# Side-chain edits in a nanobody designed against plastocyanin

The target was plastocyanin from Thermoleophilum album, a member of a family of copper-binding electron carriers. The site lay mainly on its surface loops. Structures and binding outcomes were all computed rather than measured, and may be mistaken.

Target sequence: MPTVRNSSAIVGAARKAVHLARSPAGRRPRPLPVWSLLMAAGIVAASGCGQVERGGRGFARAVPGASVQVTAREYGFTPARIDLARAGRLRFVVRNVGSLPHDLRLRDERGRELGGTPAFERGSRTVTFVLRPGRYTYYCSIGDHEQLGMRGVLVVRTR

Starting nanobody sequence: EVQLQESGGGLVQAGGSLRLSCAASGSISSLHTQGWYRQAPGKQREVVAVILSDGTTAYVDSVKGRFTISRDNAKNTVYLQMNSLKPEDTAVYYCNVKKSRSSSDLEWGKGTLVTVSS

The predicted pose of the binder on its target:
């Protein structure tokens, strides 16, 4: 048997957990009234075209019946925030540009999963949800990807 | 509750091979994903390979063609065959499992050290 000749050892009991945002827990009622009133100005609302053309780094706005493009990669979604103007249908077009399989799953504020895409490698998948008003999380369910930051917030407004 | 135990690490010369094992025990009715990760000193933990419940596998680019993840469902064990090892592969290797899509179902092993000498 050849013997291993190097005595250098890498010691590493330390688990570097992810640097997910520390608190995925905690439902917390946000002070929506102040925030909502400012947003109610509709100043940033796209004119109901359904597809957010601007996207900005982490934000998209949609109306019922629209599609929203979401790019997946290690470890994040772009955009990470989507506002749906009111209850109704929203179609996610999810493009995986990473090297690992990803999915996009949706859960409501109580943690109940509402479905999503299957896991897939590079390419695109679509999924459509019919949504009531509320706050939802879209996330990748593969391994520790959500903990590493693969999640976003979907807010469905009452009006 | 799932408990994970890695084994198979050690000291090996560059170009050599090792096979890591990750045995799972406890309440295992179904698994969503399983994977191997590694952490070198002073670096963040990175993914090495994943295997999905349907058998689909994927690898980080730096190990493609050299490493193979596999699963034996009868033994509740996931393997990482590591060939053509390089000094850059030196790290503590961790397995994990995710029993469902919930993040609270993510479990990690304690790790096994792999040292690749030049």
């Amino acid at each position: 048997m050849p013997t291993v000749r190097n005595s250098s050892a890498i010691v590493g009991a330390a688990r570097k957990a992810v640097h997910l945002a520390r608190s995925p827990a905690g439902r917390r009622p946000r002070p929506l009234p102040v925030w909502s009133l400012l947003m109610a100005a509709g100043i940033v609302a796209a004119s109901g075209c359904g597809q957010v053309e601007r996207g900005g780094r982490g934000f998209a706005r949609a109306v019922p019946g629209a599609s929203v493009q979401v790019t997946a990669r290690e470890y994040g979604f772009t955009p990470a925030r989507i506002d749906l103007a009111r209850a109704g249908r929203l179609r996610f077009v999810v493009r995986n540009v990473g090297s690992l399989p990803h999915d996009l799953r949706l859960r409501d504020e109580r943690g109940r999963e509402l479905g999503g895409t299957p896991a897939f490698e590079r390419g695109s998948r679509t999924v459509t949800f019919v949504l009531r008003p509320g706050r939802y999380t879209y996330y990748c369910s593969i391994g520790d990807h959500e903990q590493l930051g693969m999640r976003g917030v979907l807010v469905v407004r009452t009006r | 509750e799932v408990q994970l135990q890695e084994s198979g690490g050690g000291l090996v010369q560059a170009g050599g091979s090792l096979r890591l094992s990750c045995a799972a025990s406890g309440s295992i009715s179904s698994l969503h994903t399983q994977g191997w990760y590694r952490q070198a000193p002073g670096k963040q933990r990175e993914v090495v390979a994943v295997i999905l419940s349907d058998g689909t596998t994927a690898y980080v680019d730096s190990v493609k063609g050299r490493f193979t993840i596999s699963r034996d469902n009868a033994k509740n064990t996931v393997y990482l065959q590591m060939n053509s090892l390089k000094p850059e592969d030196t790290a503590v290797y961790y397995c994990n499992v995710k029993k469902s899509r919930s993040s609270s179902d993510l479990e990690w092993g304690k790790g096994t050290l792999v040292t690749v000498s030049s």

Residues are numbered sequentially along each chain, not by an antibody scheme. At the start, binder H32, T33, Y37, K98, L106 and W108 met the target loop from S141 to D144, while CDR2 rested against target L100 and P101. Each edit was made on the baseline, the best design up to that point.

## Trial 1: S53->R

Binder S53, in CDR2, had no consistent contact with the target. With arginine there, predicted affinity was lower. The variant could not be placed reliably on the target, and the contacts offered no explanation.

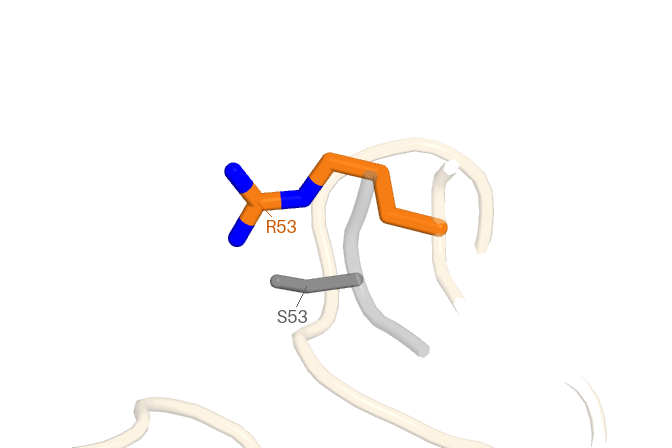
S53->R, with no target residue near enough to draw; close-ups show the old side chain in gray, the new in orange and target residues in blue. The close-ups each come from a single predicted structure, whose polar contacts are dashed; some don't hold up in repeat predictions, and the text doesn't count them.

## Trial 2: A58->R

Binder A58, also in CDR2, packed against target L100 and P101. The arginine variant ranked worse and had no dependable pose. A long, charged side chain probably fitted badly against this nonpolar patch.

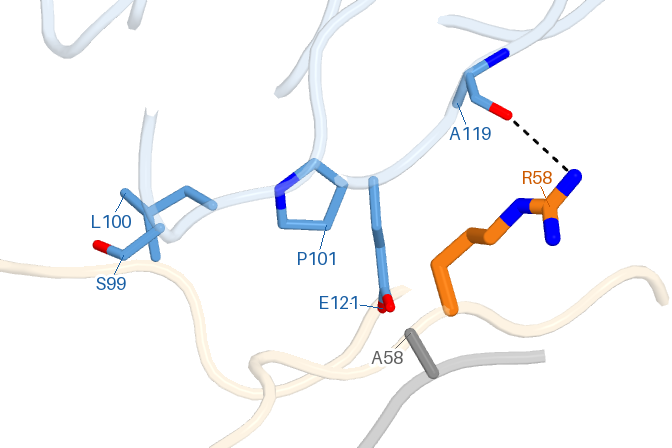
A58->R beside target L100 and P101.

## Trial 3: T33->H

In CDR1, binder T33 lay against target I142 and hydrogen-bonded to the backbone of G143. Histidine gave a poorer predicted binder, with an uncertain placement. Threonine offers a methyl and a hydroxyl close to the main chain, a compact pairing that a ring may not reproduce.

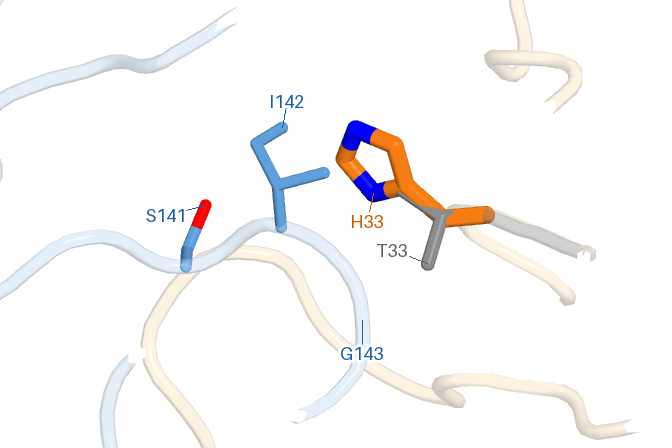
T33->H with target S141, I142 and G143.

## Trial 4: H32->T

Binder H32, in CDR1, rested on target S141 and hydrogen-bonded to both its side chain and its backbone. The edit lowered predicted affinity and left the pose unresolved. Threonine can form hydrogen bonds, but may have been too short to make these.

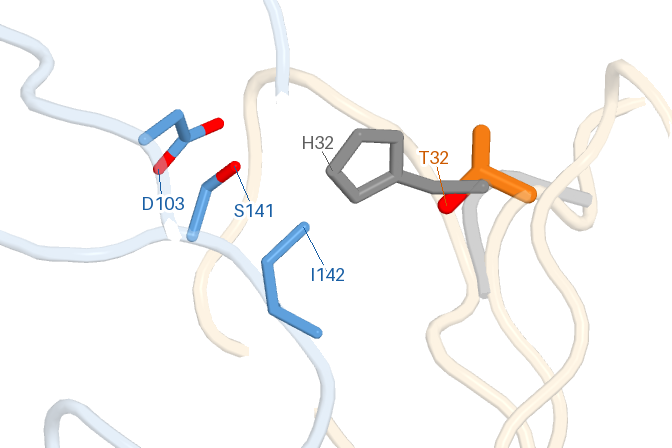
H32->T near target D103, S141 and I142.

## Trial 5: L106->H

Binder L106, in CDR3, covered target G143 and D144. The histidine variant ranked worse, and no trustworthy pose emerged. A flat, polar ring may have matched this stretch of loop less well than leucine's branched hydrocarbon.

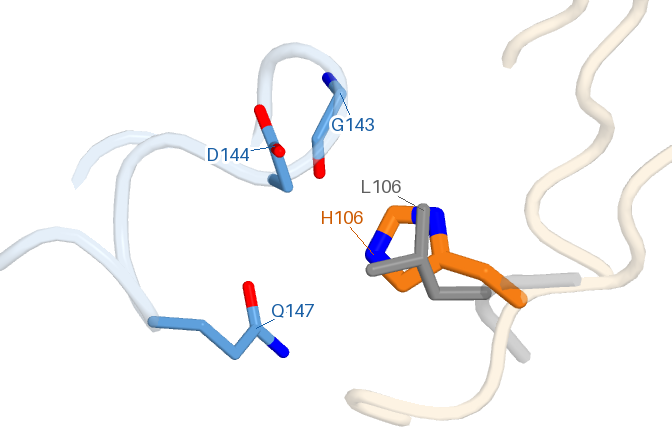
L106->H with target G143, D144 and Q147.

## Trial 6: L106->R

The same leucine, lying over target G143 and D144, was changed to arginine. The result was a poorer predicted binder, again without a reliable pose. Although arginine could in principle pair with D144, leucine's close fit seemed to matter more than an opposite charge.

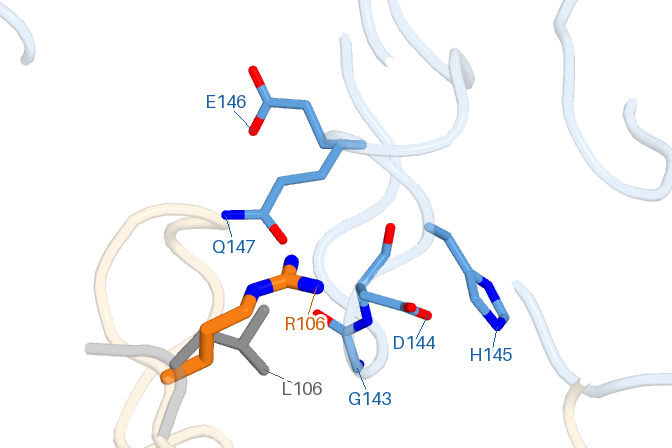
L106->R alongside target residues G143 to Q147.

## Trial 7: H32->E

Glutamate replaced the binder histidine that hydrogen-bonded to target S141. Predicted affinity fell, and the binding arrangement was unclear. A carboxylate ordinarily cannot donate hydrogen bonds, and it lacks the ring that had rested on the serine; either loss could have mattered.

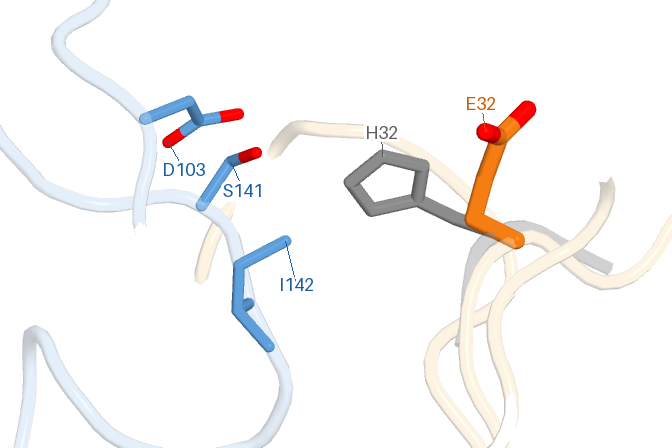
H32->E near target D103, S141 and I142.

## Trial 8: R101->N

Binder R101, in CDR3, touched target R105, E113 and S141, which put two positive charges close together. The asparagine variant ranked worse and could not be positioned with confidence. Removing the like charge was not enough, perhaps because the short amide also gave up the packing.

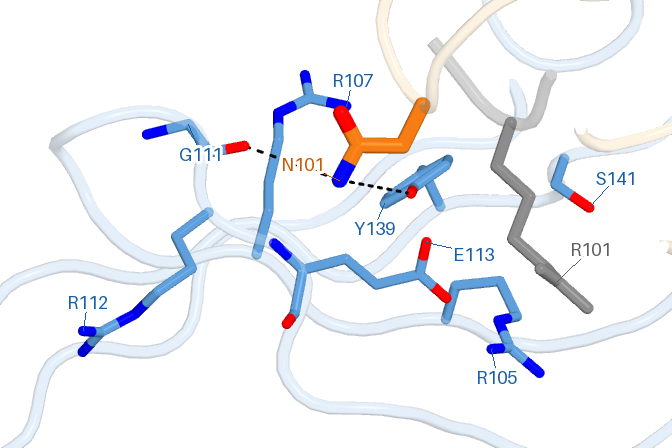
R101->N with target R105, E113, Y139 and S141.

## Trial 9: H32->R

Binder H32, the partner of target S141, was exchanged for arginine. This was a poorer predicted binder with no settled pose. Arginine donates hydrogen bonds readily, but its longer reach may not have suited the spacing.

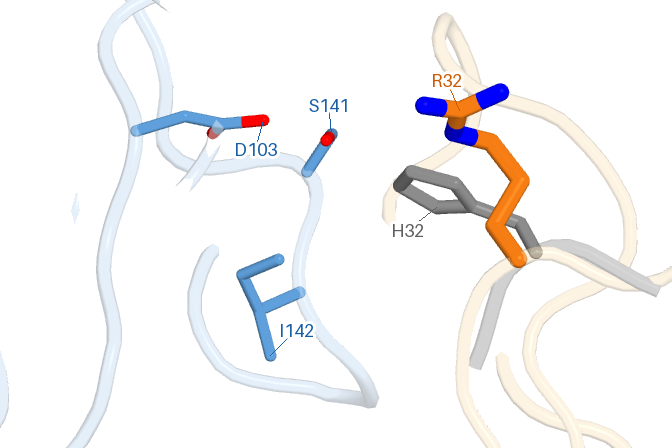
H32->R near target D103, S141 and I142.

## Trial 10: R101->H

Histidine replaced binder R101, which touched target E113, S141 and the like-charged R105. Predicted affinity was higher, and the variant became the baseline.

H101 packed against target R105 and S141 but no longer against E113. The pose shifted, and binder S103 gained a hydrogen bond to target E146. A mostly neutral ring plausibly eased the repulsion while keeping packing that asparagine could not supply. The new bond may also have helped.

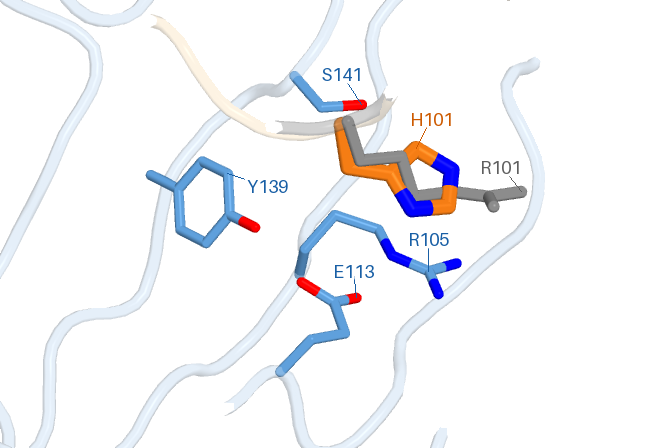
R101->H with target R105, E113, Y139 and S141.

## Trial 11: S102->Y

Binder S102, in CDR3, made no lasting contact with the target. With tyrosine, the design ranked far worse than the new baseline and lacked a credible pose. The contacts did not account for the drop.

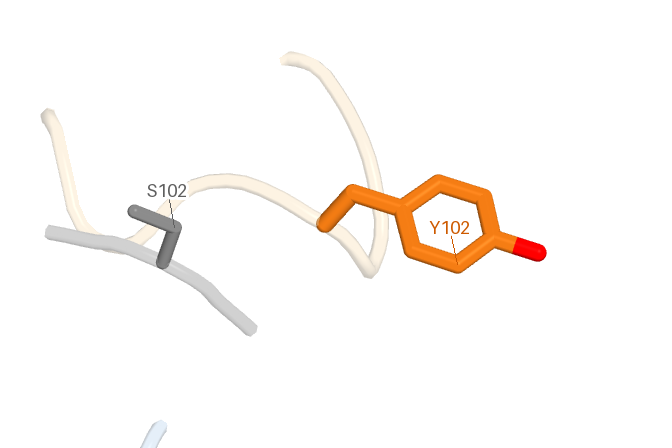
S102->Y, with no target residue near enough to draw.

## Trial 12: H32->L

Leucine took the place of binder H32, which still packed against and hydrogen-bonded to target S141. Predicted affinity was much lower, and the placement was uncertain. Leucine's side chain cannot form hydrogen bonds. Since the polar replacements had also lost ground, the position appeared to need histidine's particular combination of shape and bonding groups.

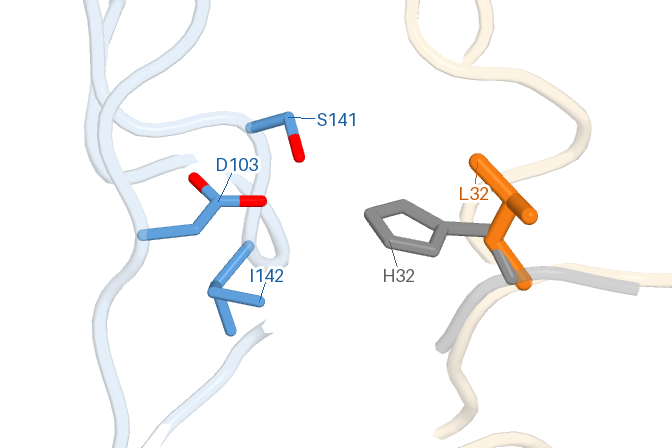
H32->L near target D103, S141 and I142.

## Trial 13: A58->G

In this baseline, binder A58 packed against target P101. Removing its methyl group gave a better predicted binder, which was carried forward together with H101.

The pose shifted, and G58 only grazed target L100 and P101. With no new contact to explain the gain, the cause was uncertain. Glycine may have given CDR2 room or flexibility to settle, which would also fit the result with bulky arginine.

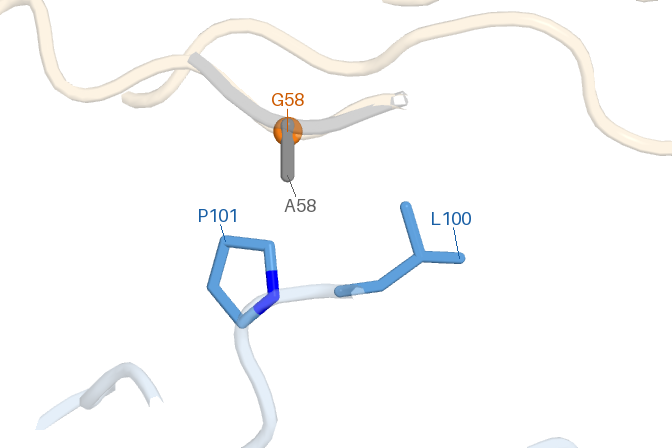
A58->G beside target L100 and P101.

## Trial 14: T33->Q

Glutamine replaced binder T33, which contacted target I142 and hydrogen-bonded to the G143 backbone. The variant ranked far worse.

Q33 kept both interactions and added a hydrogen bond to the backbone of target S141. In the shifted pose, binder V50 reached target I142, and binder H101 hydrogen-bonded to S141. However, binder H32 lost its packing and hydrogen bonds with S141. The longer side chain apparently displaced a neighbor worth more than the added contacts.

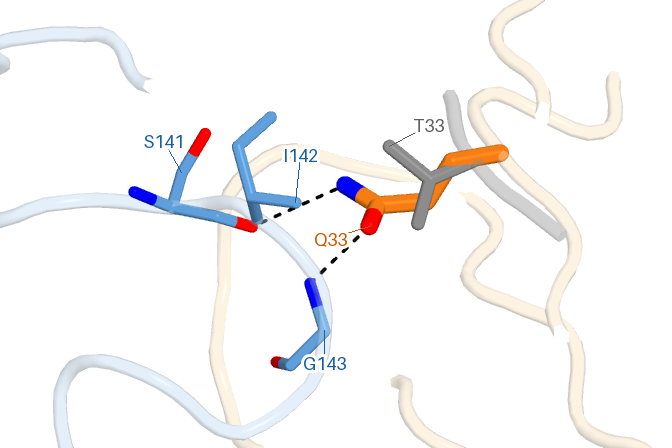
T33->Q with target S141, I142 and G143.

## Trial 15: L106->W

Binder L106, over target G143 and D144, was enlarged to tryptophan. This made a much poorer predicted binder.

W106 lay against target D144 and Q147 rather than G143, and the pose moved. Binder H32 lost its hydrogen bond to the target S141 backbone, binder S103 lost its bond to E146, and binder W108 came off D144. The large ring probably pushed the surrounding residues out of alignment. Like histidine and arginine, it seemed a worse fit than leucine.

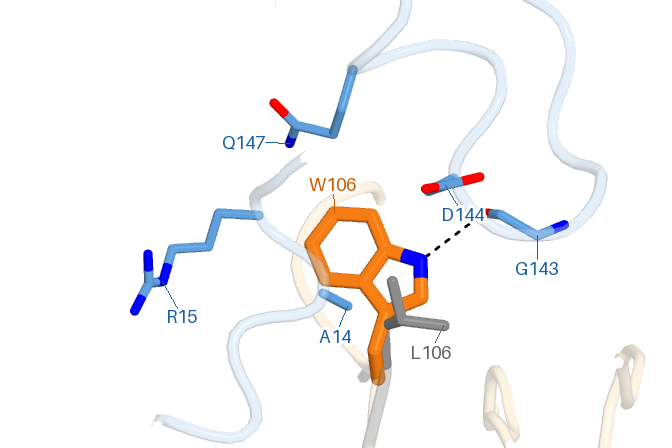
L106->W with target G143, D144 and Q147.

## Trial 16: T56->R

Binder T56, in CDR2, rested against target E121. Arginine raised predicted affinity, and the edit was kept.

The pose shifted, with R56 forming a salt bridge to target E121 and a hydrogen bond to the A119 backbone. The gain likely came from turning a simple contact with an acidic residue into a charge pair, with a backbone partner also in reach.

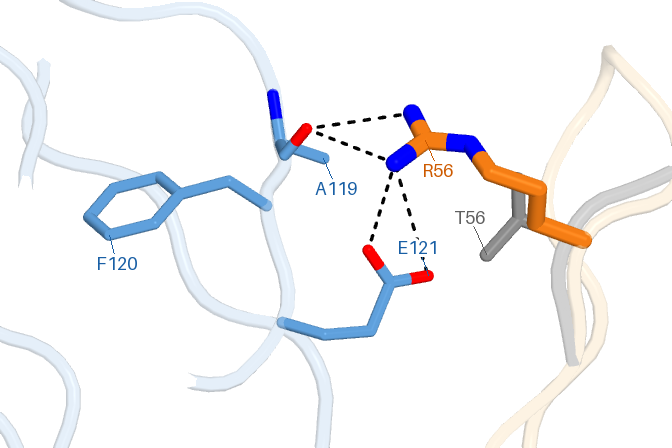
T56->R with target A119, F120 and E121.

## The final design

The best design combined R101->H, A58->G and T56->R. It ranked far better than the start, and its interface was predicted with confidence.

Final nanobody sequence: EVQLQESGGGLVQAGGSLRLSCAASGSISSLHTQGWYRQAPGKQREVVAVILSDGRTGYVDSVKGRFTISRDNAKNTVYLQMNSLKPEDTAVYYCNVKKSHSSSDLEWGKGTLVTVSS

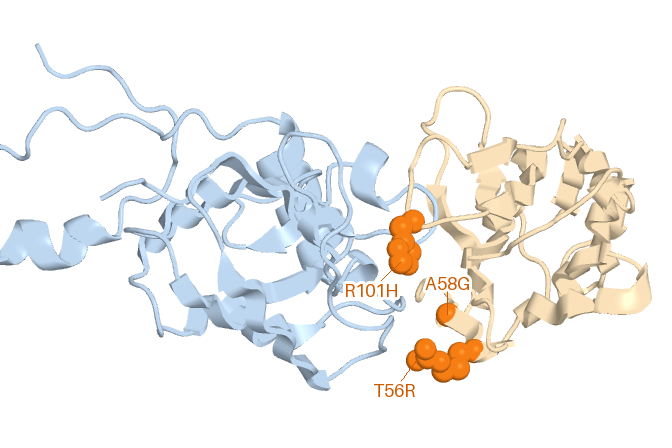
The final complex, with the target in pale blue, the binder in pale orange and the side chains that differ from the start as orange spheres.

## What this target wants from a binder

The predictions favored a close fit to the target loop from S141 to D144. That meant histidine at binder position 32 to bond with S141, compact threonine at 33 against I142 and G143, and leucine at 106 over G143 and D144. Binder K98 hydrogen-bonded to this loop's backbone, while Y37 and W108 met D144. Binder V47, V50, L52 and V60 covered the nonpolar patch around target L100 and P101. These supporting positions were not varied.

Around that core, the predictions favored histidine at binder position 101 next to target R105, glycine at 58 beside target P101, and arginine at 56 facing target E121. They argued against replacing binder H32, enlarging T33, A58 or L106, and adding bulk at S53 or S102, where no steady contact existed. A nearby opposite charge or an extra hydrogen bond was no guarantee of higher predicted affinity; the gains came where the fit to the central loop survived.